# Minibinder replacements against a fungal peptidyl-tRNA hydrolase

The target is a peptidyl-tRNA hydrolase from Fungi incertae sedis.

Target sequence: MTLTSSPAPQTESLTTDTKPTALLSPPTTEQMPLTMFVVIRKDLAKTLSWPAGSVITQACHATAAVLHLNKDNPDVQQYLKDWKGMTKVSYEVKNETALRAVADKLTDKNIPYHMWVEQPENIITCLATVPIRKDSAGDAFKKCSLYR

Starting binder sequence: MLTNDELVAELARELRERPFERTRRLLRARVASGDLSPAEAYEIVRRAKRRHIESDPFADKPFTEELARALFRNIFGADLEDLIEAAR

Structure prediction before any mutation:
Amino acid sequence: MTLTSSPAPQTESLTTDTKPTALLSPPTTEQMPLTMFVVIRKDLAKTLSWPAGSVITQACHATAAVLHLNKDNPDVQQYLKDWKGMTKVSYEVKNETALRAVADKLTDKNIPYHMWVEQPENIITCLATVPIRKDSAGDAFKKCSLYR
Amino acid sequence: MLTNDELVAELARELRERPFERTRRLLRARVASGDLSPAEAYEIVRRAKRRHIESDPFADKPFTEELARALFRNIFGADLEDLIEAAR
Repeated sequence: MTLTSSPAPQTESLTTDTKPTALLSPPTTEQMPLTMFVVIRKDLAKTLSWPAGSVITQACHATAAVLHLNKDNPDVQQYLKDWKGMTKVSYEVKNETALRAVADKLTDKNIPYHMWVEQPENIITCLATVPIRKDSAGDAFKKCSLYR
Repeated sequence: MLTNDELVAELARELRERPFERTRRLLRARVASGDLSPAEAYEIVRRAKRRHIESDPFADKPFTEELARALFRNIFGADLEDLIEAAR
């Protein structure tokens, strides 16, 4: 039962290309996947009667813009390199005031984001973060619900 | 000098083509001079936005009063009600 004499020969043999415990096991603080967070005003649909397609387009605008404006960010580059696995989460908030409150929290946490302003009406509609690990968001989305 | 109907048509045209800065400046100047009341200016904006949406078969948003008020606020830098109060 000595630790030093067990590992090598008793490990699952050559087919244990899965020496995963040492090399493939992530650290105890496993990296969460890079995720873009999109926060959308629900009152676009509820009050302004925007159809689902128009609301979806706002999220498309914000995500495209934040990726473009932050193209030199290493997490943006990695996110786009791994595009087949890219992940986004869409949240809703009640109105513009609630959206700005989320933006303020993101600013306080030094998380880059972009706020989309729809023209010609100059309406702030949504925001999108750069790709981040979710645990770095802290409580930024605490008051948000998934967009339904 | 453009009539109110011509301002409606011109703003509706510029909203499709963007930017609408020329019509924006005309509307602001006429309210500042008193040639248009804030309420009259709102009706021009409201009619132009409706025409803009109705003339575009690919319009992606319905006309609502809230949308017209948002456009008015962008043009004048203030809500309609605030401009009405300031003019009293």

All structures and binding effects described here are computational predictions, not measurements.

## L67E

The starting binder is the initial template, the running best against which each mutant is compared. Its helical Leu67 rests against target Glu121. The mutant is predicted to bind far worse and has no reliable pose. A carboxylate beside Glu121 probably trades nonpolar contact for repulsion.

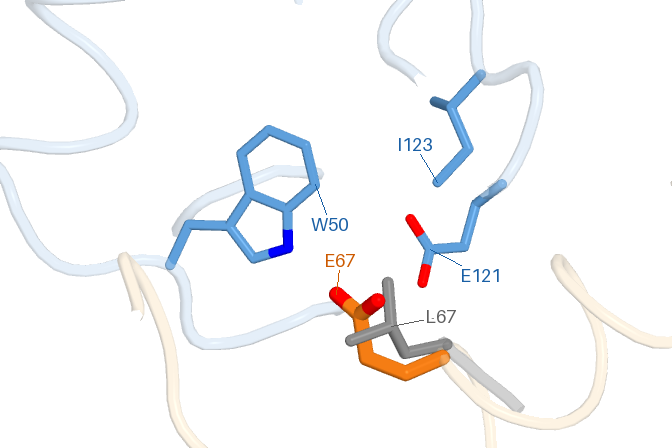
L67E overlaid on the template near target Trp50, Glu121 and Ile123, with the old side chain gray, the new one orange and target residues blue. Here and below, any dashes link polar atoms that lie close in one sampled model; only those that persist from model to model count as bonds in the text.

## R18H/K49V/K61V

Binder Arg18 hydrogen-bonds to the target's Gln119 backbone and touches Pro120. Binder Lys49 and Lys61 form salt bridges with target Glu121 and Glu118, respectively, and Lys61 also contacts target Trp50. The predicted effect is strongly negative, leaving the binding mode unresolved. Losing these polar anchors together may be responsible.

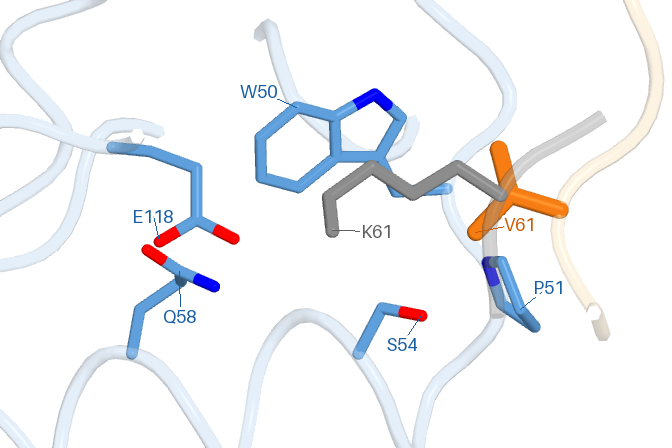
K61V overlaid on the template near target Trp50 and Glu118.

## D60R

Binder loop residue Asp60 hydrogen-bonds through its backbone to target Ser54 and lies near target Glu118. The mutant comes out ahead in the prediction and becomes the template. Arg60 keeps the backbone bond, while binder Pro62 and Thr64 gain contact with target Trp50 and Leu48, respectively. Relief of repulsion from Glu118 is the likely benefit, since the arginine forms no salt bridge.

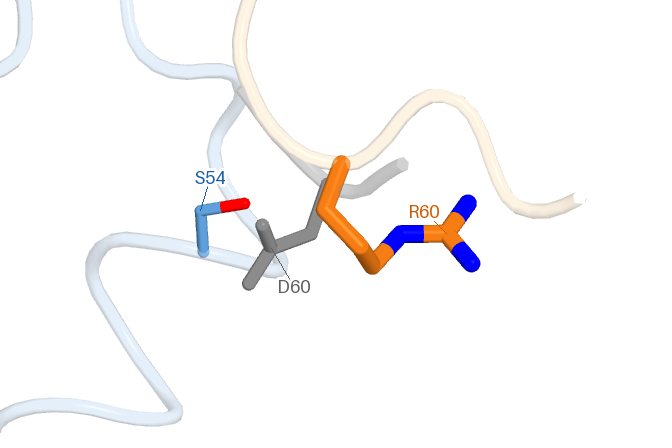
D60R beside target Ser54.

## E66Y/A70L/L71H

Along one binder helix, Glu66 touches target Thr47 and Leu48, Ala70 meets target Glu121, and Leu71 lies on target Pro120. The combination is predicted to be very harmful. No dependable pose emerges, possibly because of crowding at position 70 or added polarity at 71.

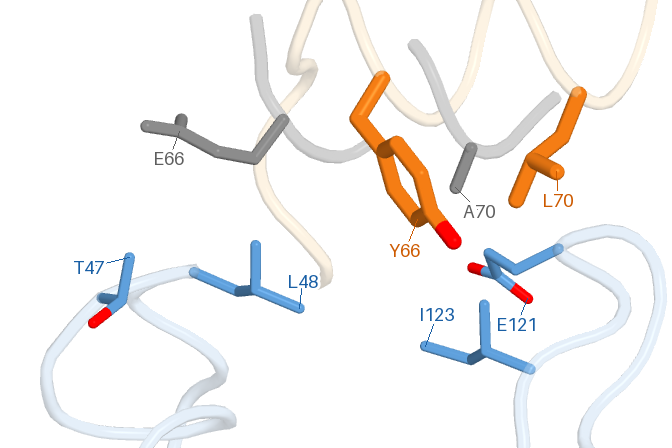
A70L and E66Y near target Thr47, Leu48, Glu121 and Ile123.

## F20T/K61Y

Binder Phe20 covers target Pro120, and binder Lys61 contacts target Trp50 and Glu118. This mutant falls far behind in the prediction, without a convincing placement. Threonine offers the proline less nonpolar surface and tyrosine cannot form a salt bridge, so either could contribute.

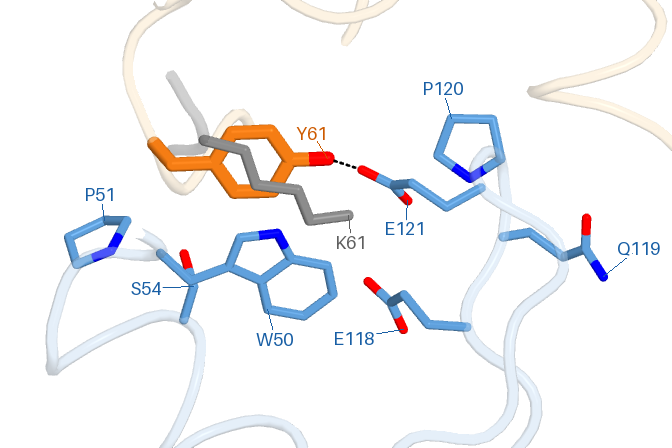
K61Y near target Trp50, Glu118 and Glu121.

## S33A/K61R/N74R

Binder Ser33 has no lasting target contact, while Lys61 lies against target Trp50 and Glu118. Binder Asn74 hydrogen-bonds to the target's Pro120 backbone and touches Glu121 and Asn122. Predicted binding is much worse, and the pose is uncertain. Arginine may be too long to reproduce the Asn74 bond, though that replacement is not isolated.

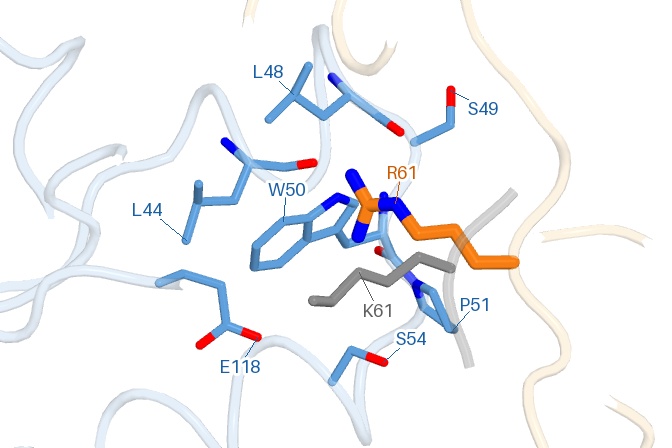
K61R overlaid on the template near target Trp50 and Glu118.

## E66Y/F76L

Binder Glu66 sits against target Thr47 and Leu48, whereas binder Phe76 makes no persistent contact. The pair is predicted to be helpful and enters the template.

Tyr66 hydrogen-bonds to target Arg41 and contacts target Leu48 and Ile123, and binder Lys61 gains a salt bridge to target Glu121. A ring with a polar tip plausibly suits this mixed surface, although Leu76, still out of contact, could contribute indirectly. The result also casts suspicion on A70L or L71H in the earlier Tyr66 mutant.

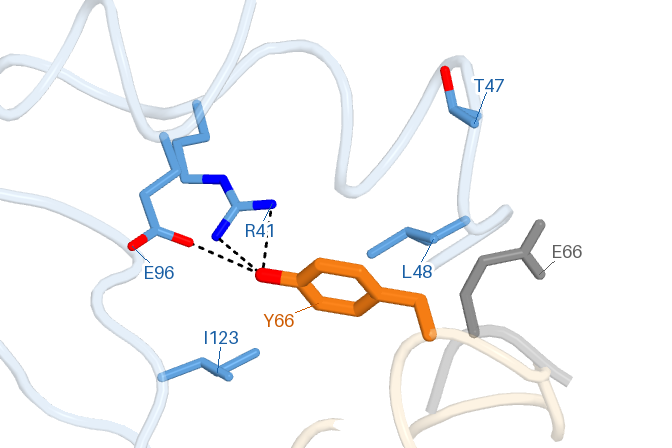
E66Y near target Arg41, Leu48 and Ile123.

## E85A

Binder Glu85 has no stable contact with the target. Its replacement is predicted to be harmless but brings no gain, so the template is unchanged. Alanine likewise stays off the interface.

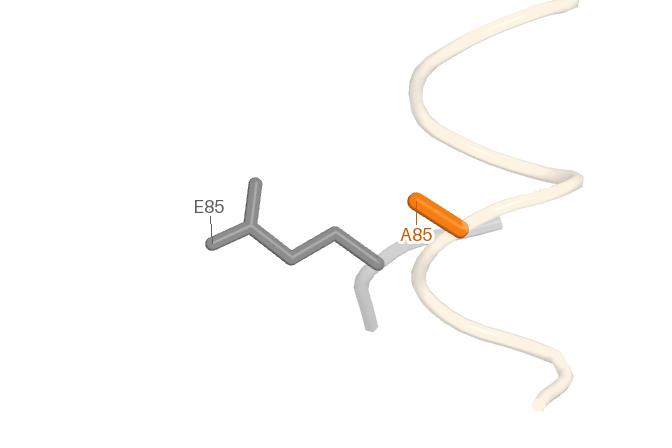
E85A, with no target residue close enough to draw.

## P62I/A70N

Binder Pro62 nestles against target Ser49 and Trp50, and binder Ala70 against target Glu121. The prediction puts this mutant far behind. Ile62 touches target Pro51 instead, while Asn70 contacts target Glu121 and Ile123. Losing proline's rigidity may unsettle the loop, and asparagine is less favorable in a helix than alanine.

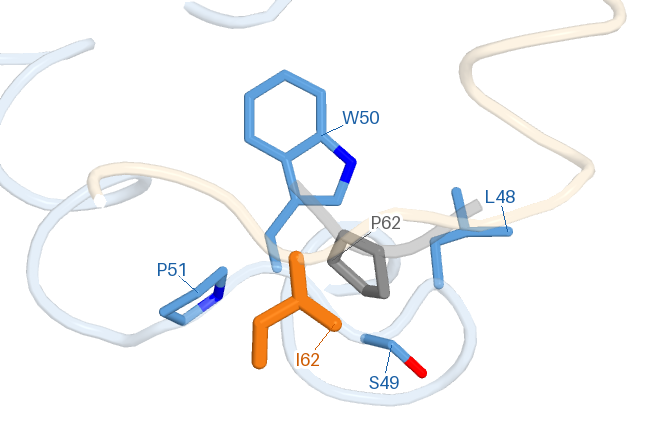
P62I near target Ser49, Trp50 and Pro51.

## K49Y

Helical binder residue Lys49 forms a salt bridge with target Glu121. The predicted effect is positive, and Tyr49 is carried forward. The tyrosine both hydrogen-bonds to Glu121 and lies against it, and binder Leu67 gains contact with target Trp50. Polar bonding combined with ring packing apparently outweighs the lost charge pair.

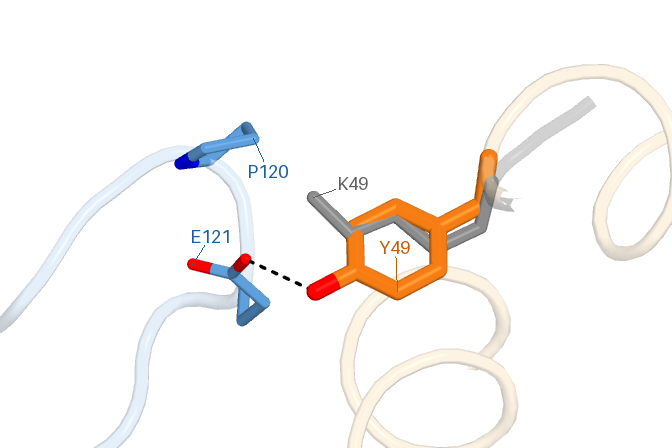
K49Y beside target Pro120 and Glu121.

## K61Y/L67R

Binder Lys61 and Leu67 both contact target Trp50 and Glu121, and the lysine forms salt bridges with target Glu118 and Glu121. The mutant is predicted to bind much worse.

Tyr61 hydrogen-bonds to Glu118 and touches target Ser54, and Arg67 forms a salt bridge with Glu121. However, binder Pro62 leaves target Ser49 and Trp50, and binder Thr64 leaves target Leu48. The new polar bonds seem not to repay this disturbed loop packing.

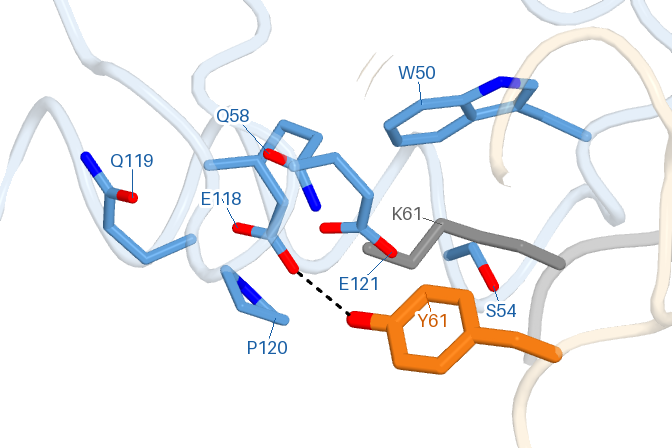
K61Y near target Trp50, Ser54 and Glu118.

## L71R

Binder Leu71 presses on target Pro120. The replacement is predicted to be severely harmful and yields no trustworthy pose. The proline ring probably needs a nonpolar partner here, even with an acidic residue next to it.

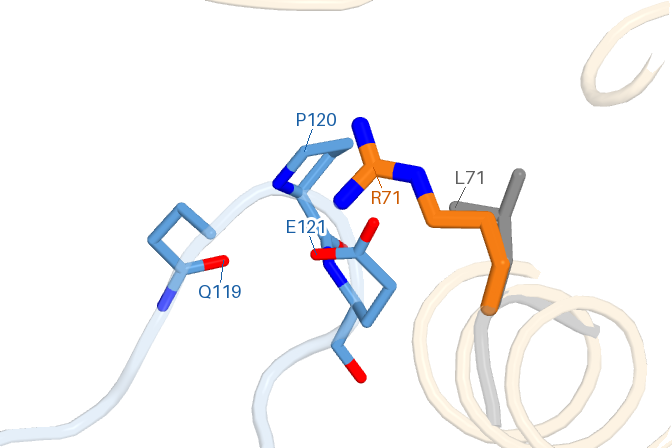
L71R overlaid on the template near target Gln119, Pro120 and Glu121.

## A48G

Binder Ala48 lies in a helix without steady target contact. The predicted effect is neutral, and the template keeps alanine. Glycine makes no lasting contact either, consistent with a position outside the interface.

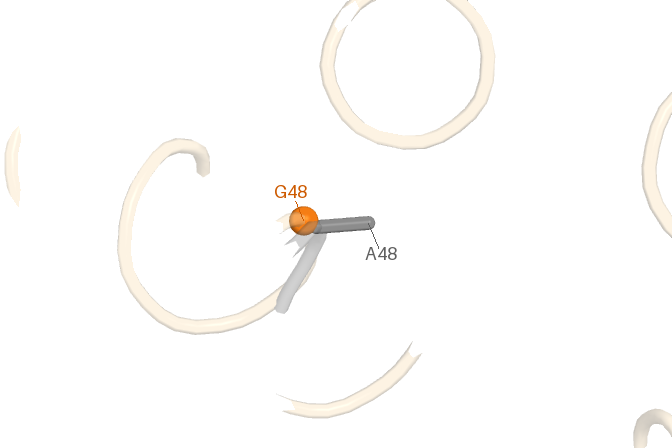
A48G, with no target residue within drawing range.

## A59Y/T64L/A70G

Binder Ala59 grazes target Pro51, Thr64 touches target Leu48, and Ala70 just reaches target Glu121 and Ile123. The mutant comes out far behind in the prediction.

Tyr59 meets target Gly53, Leu64 stays on Leu48, and Gly70 makes only faint contact. Binder Asn74 gains a hydrogen bond to target Gln119, but those from binder Arg60 to target Ser54 and binder Tyr66 to target Arg41 disappear. Added loop bulk or a more flexible helix may shift the binder.

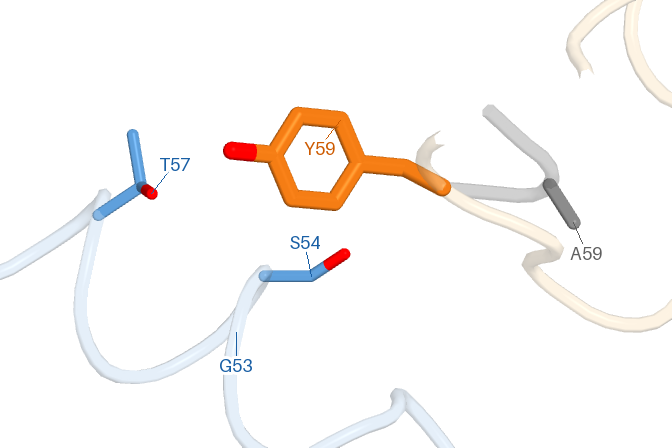
A59Y near target Gly53, Ser54 and Thr57.

## H52Y/K61I/A78I

Binder His52 only brushes target Pro120, and Ala78 has no steady contact. Binder Lys61 touches target Trp50 and pairs with target Glu118 and Glu121. This combination is predicted to bind better and becomes the template.

Tyr52 packs against Pro120, Ile61 keeps the Trp50 contact without the salt bridges, and Ile78 stays off the interface. Better coverage of the target's rings may explain the gain, but no single replacement can be credited. The charge at position 61 appears dispensable in this setting.

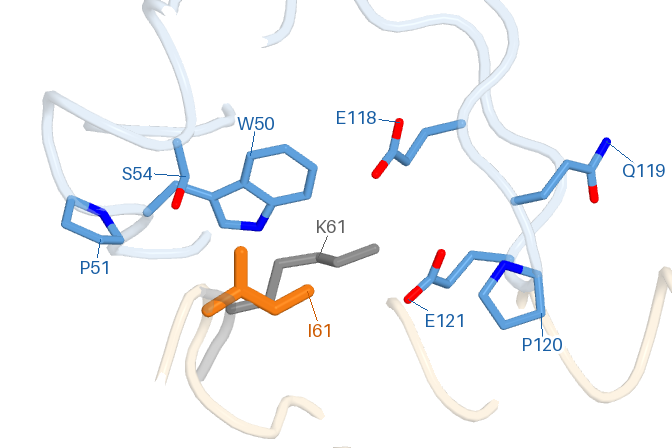
K61I near target Trp50, Glu118 and Glu121.

## T64V/L71K

Binder Thr64 lightly touches target Leu48, and binder Leu71 rests on target Pro120. The predicted effect is sharply negative, with no well-defined pose. As with L71R, a charge against the proline is the likely problem, though Val64 is not tested separately.

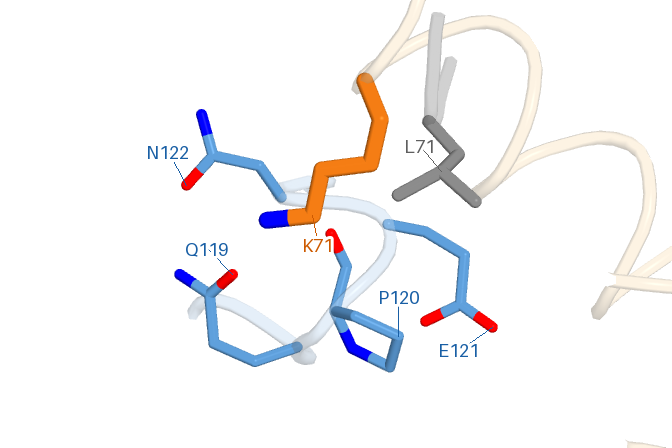
L71K overlaid on the template near target Pro120 and Glu121.

## L15M/P62F/L67V

Binder Leu15 contacts target Pro120, Pro62 contacts target Ser49 and Trp50, and Leu67 contacts target Trp50 and Glu121. The mutant is predicted to bind far worse and cannot be placed reliably. All the new side chains are nonpolar, suggesting that shape and loop rigidity matter too.

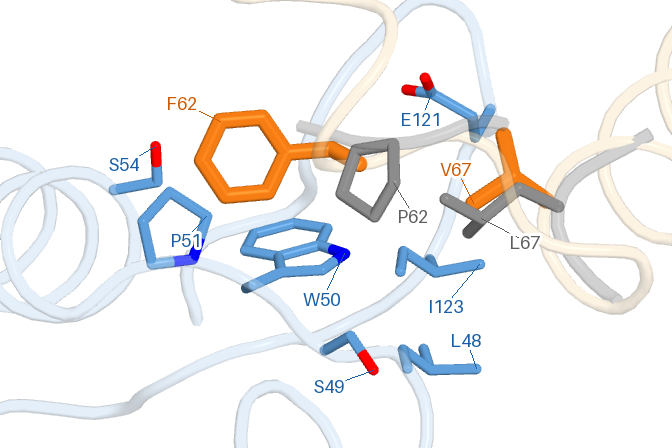
P62F and L67V overlaid on the template near target Ser49, Trp50 and Glu121.

## The best design and the target's preferences

The best design carries K49Y/H52Y/D60R/K61I/E66Y/F76L/A78I. It is predicted to bind far better than the starting binder, with a confidently modelled interface.

Final binder sequence: MLTNDELVAELARELRERPFERTRRLLRARVASGDLSPAEAYEIVRRAYRRYIESDPFARIPFTEYLARALFRNILGIDLEDLIEAAR

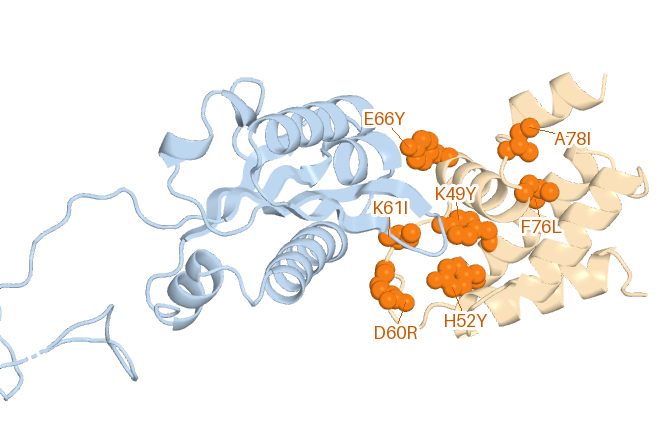
The final complex, with the target pale blue, the binder pale orange and side chains that differ from the start as orange spheres.

The predictions favor a nonpolar and aromatic enclosure around target Pro120, supplied by binder Leu15, Phe20, Tyr52 and Leu71. Binder Arg18 and Asn74 secure the same target loop by hydrogen-bonding to its backbone. At target Glu121, they favor a tyrosine at binder position 49 that both bonds and packs, with Leu67 and the small Ala70 alongside.

On the neighboring patch, binder Ile61, the rigid Pro62 and Leu67 cover target Trp50. Binder Tyr66 lies on target Leu48 and hydrogen-bonds to target Arg41, while the backbone of binder Arg60 bonds to target Ser54.

The predictions argue against acidic side chains at binder positions 60 and 67, near the target's glutamates, and against positive charge at 71. Replacing Pro62 or Ala70 also appears risky, although that evidence comes only from combined mutants.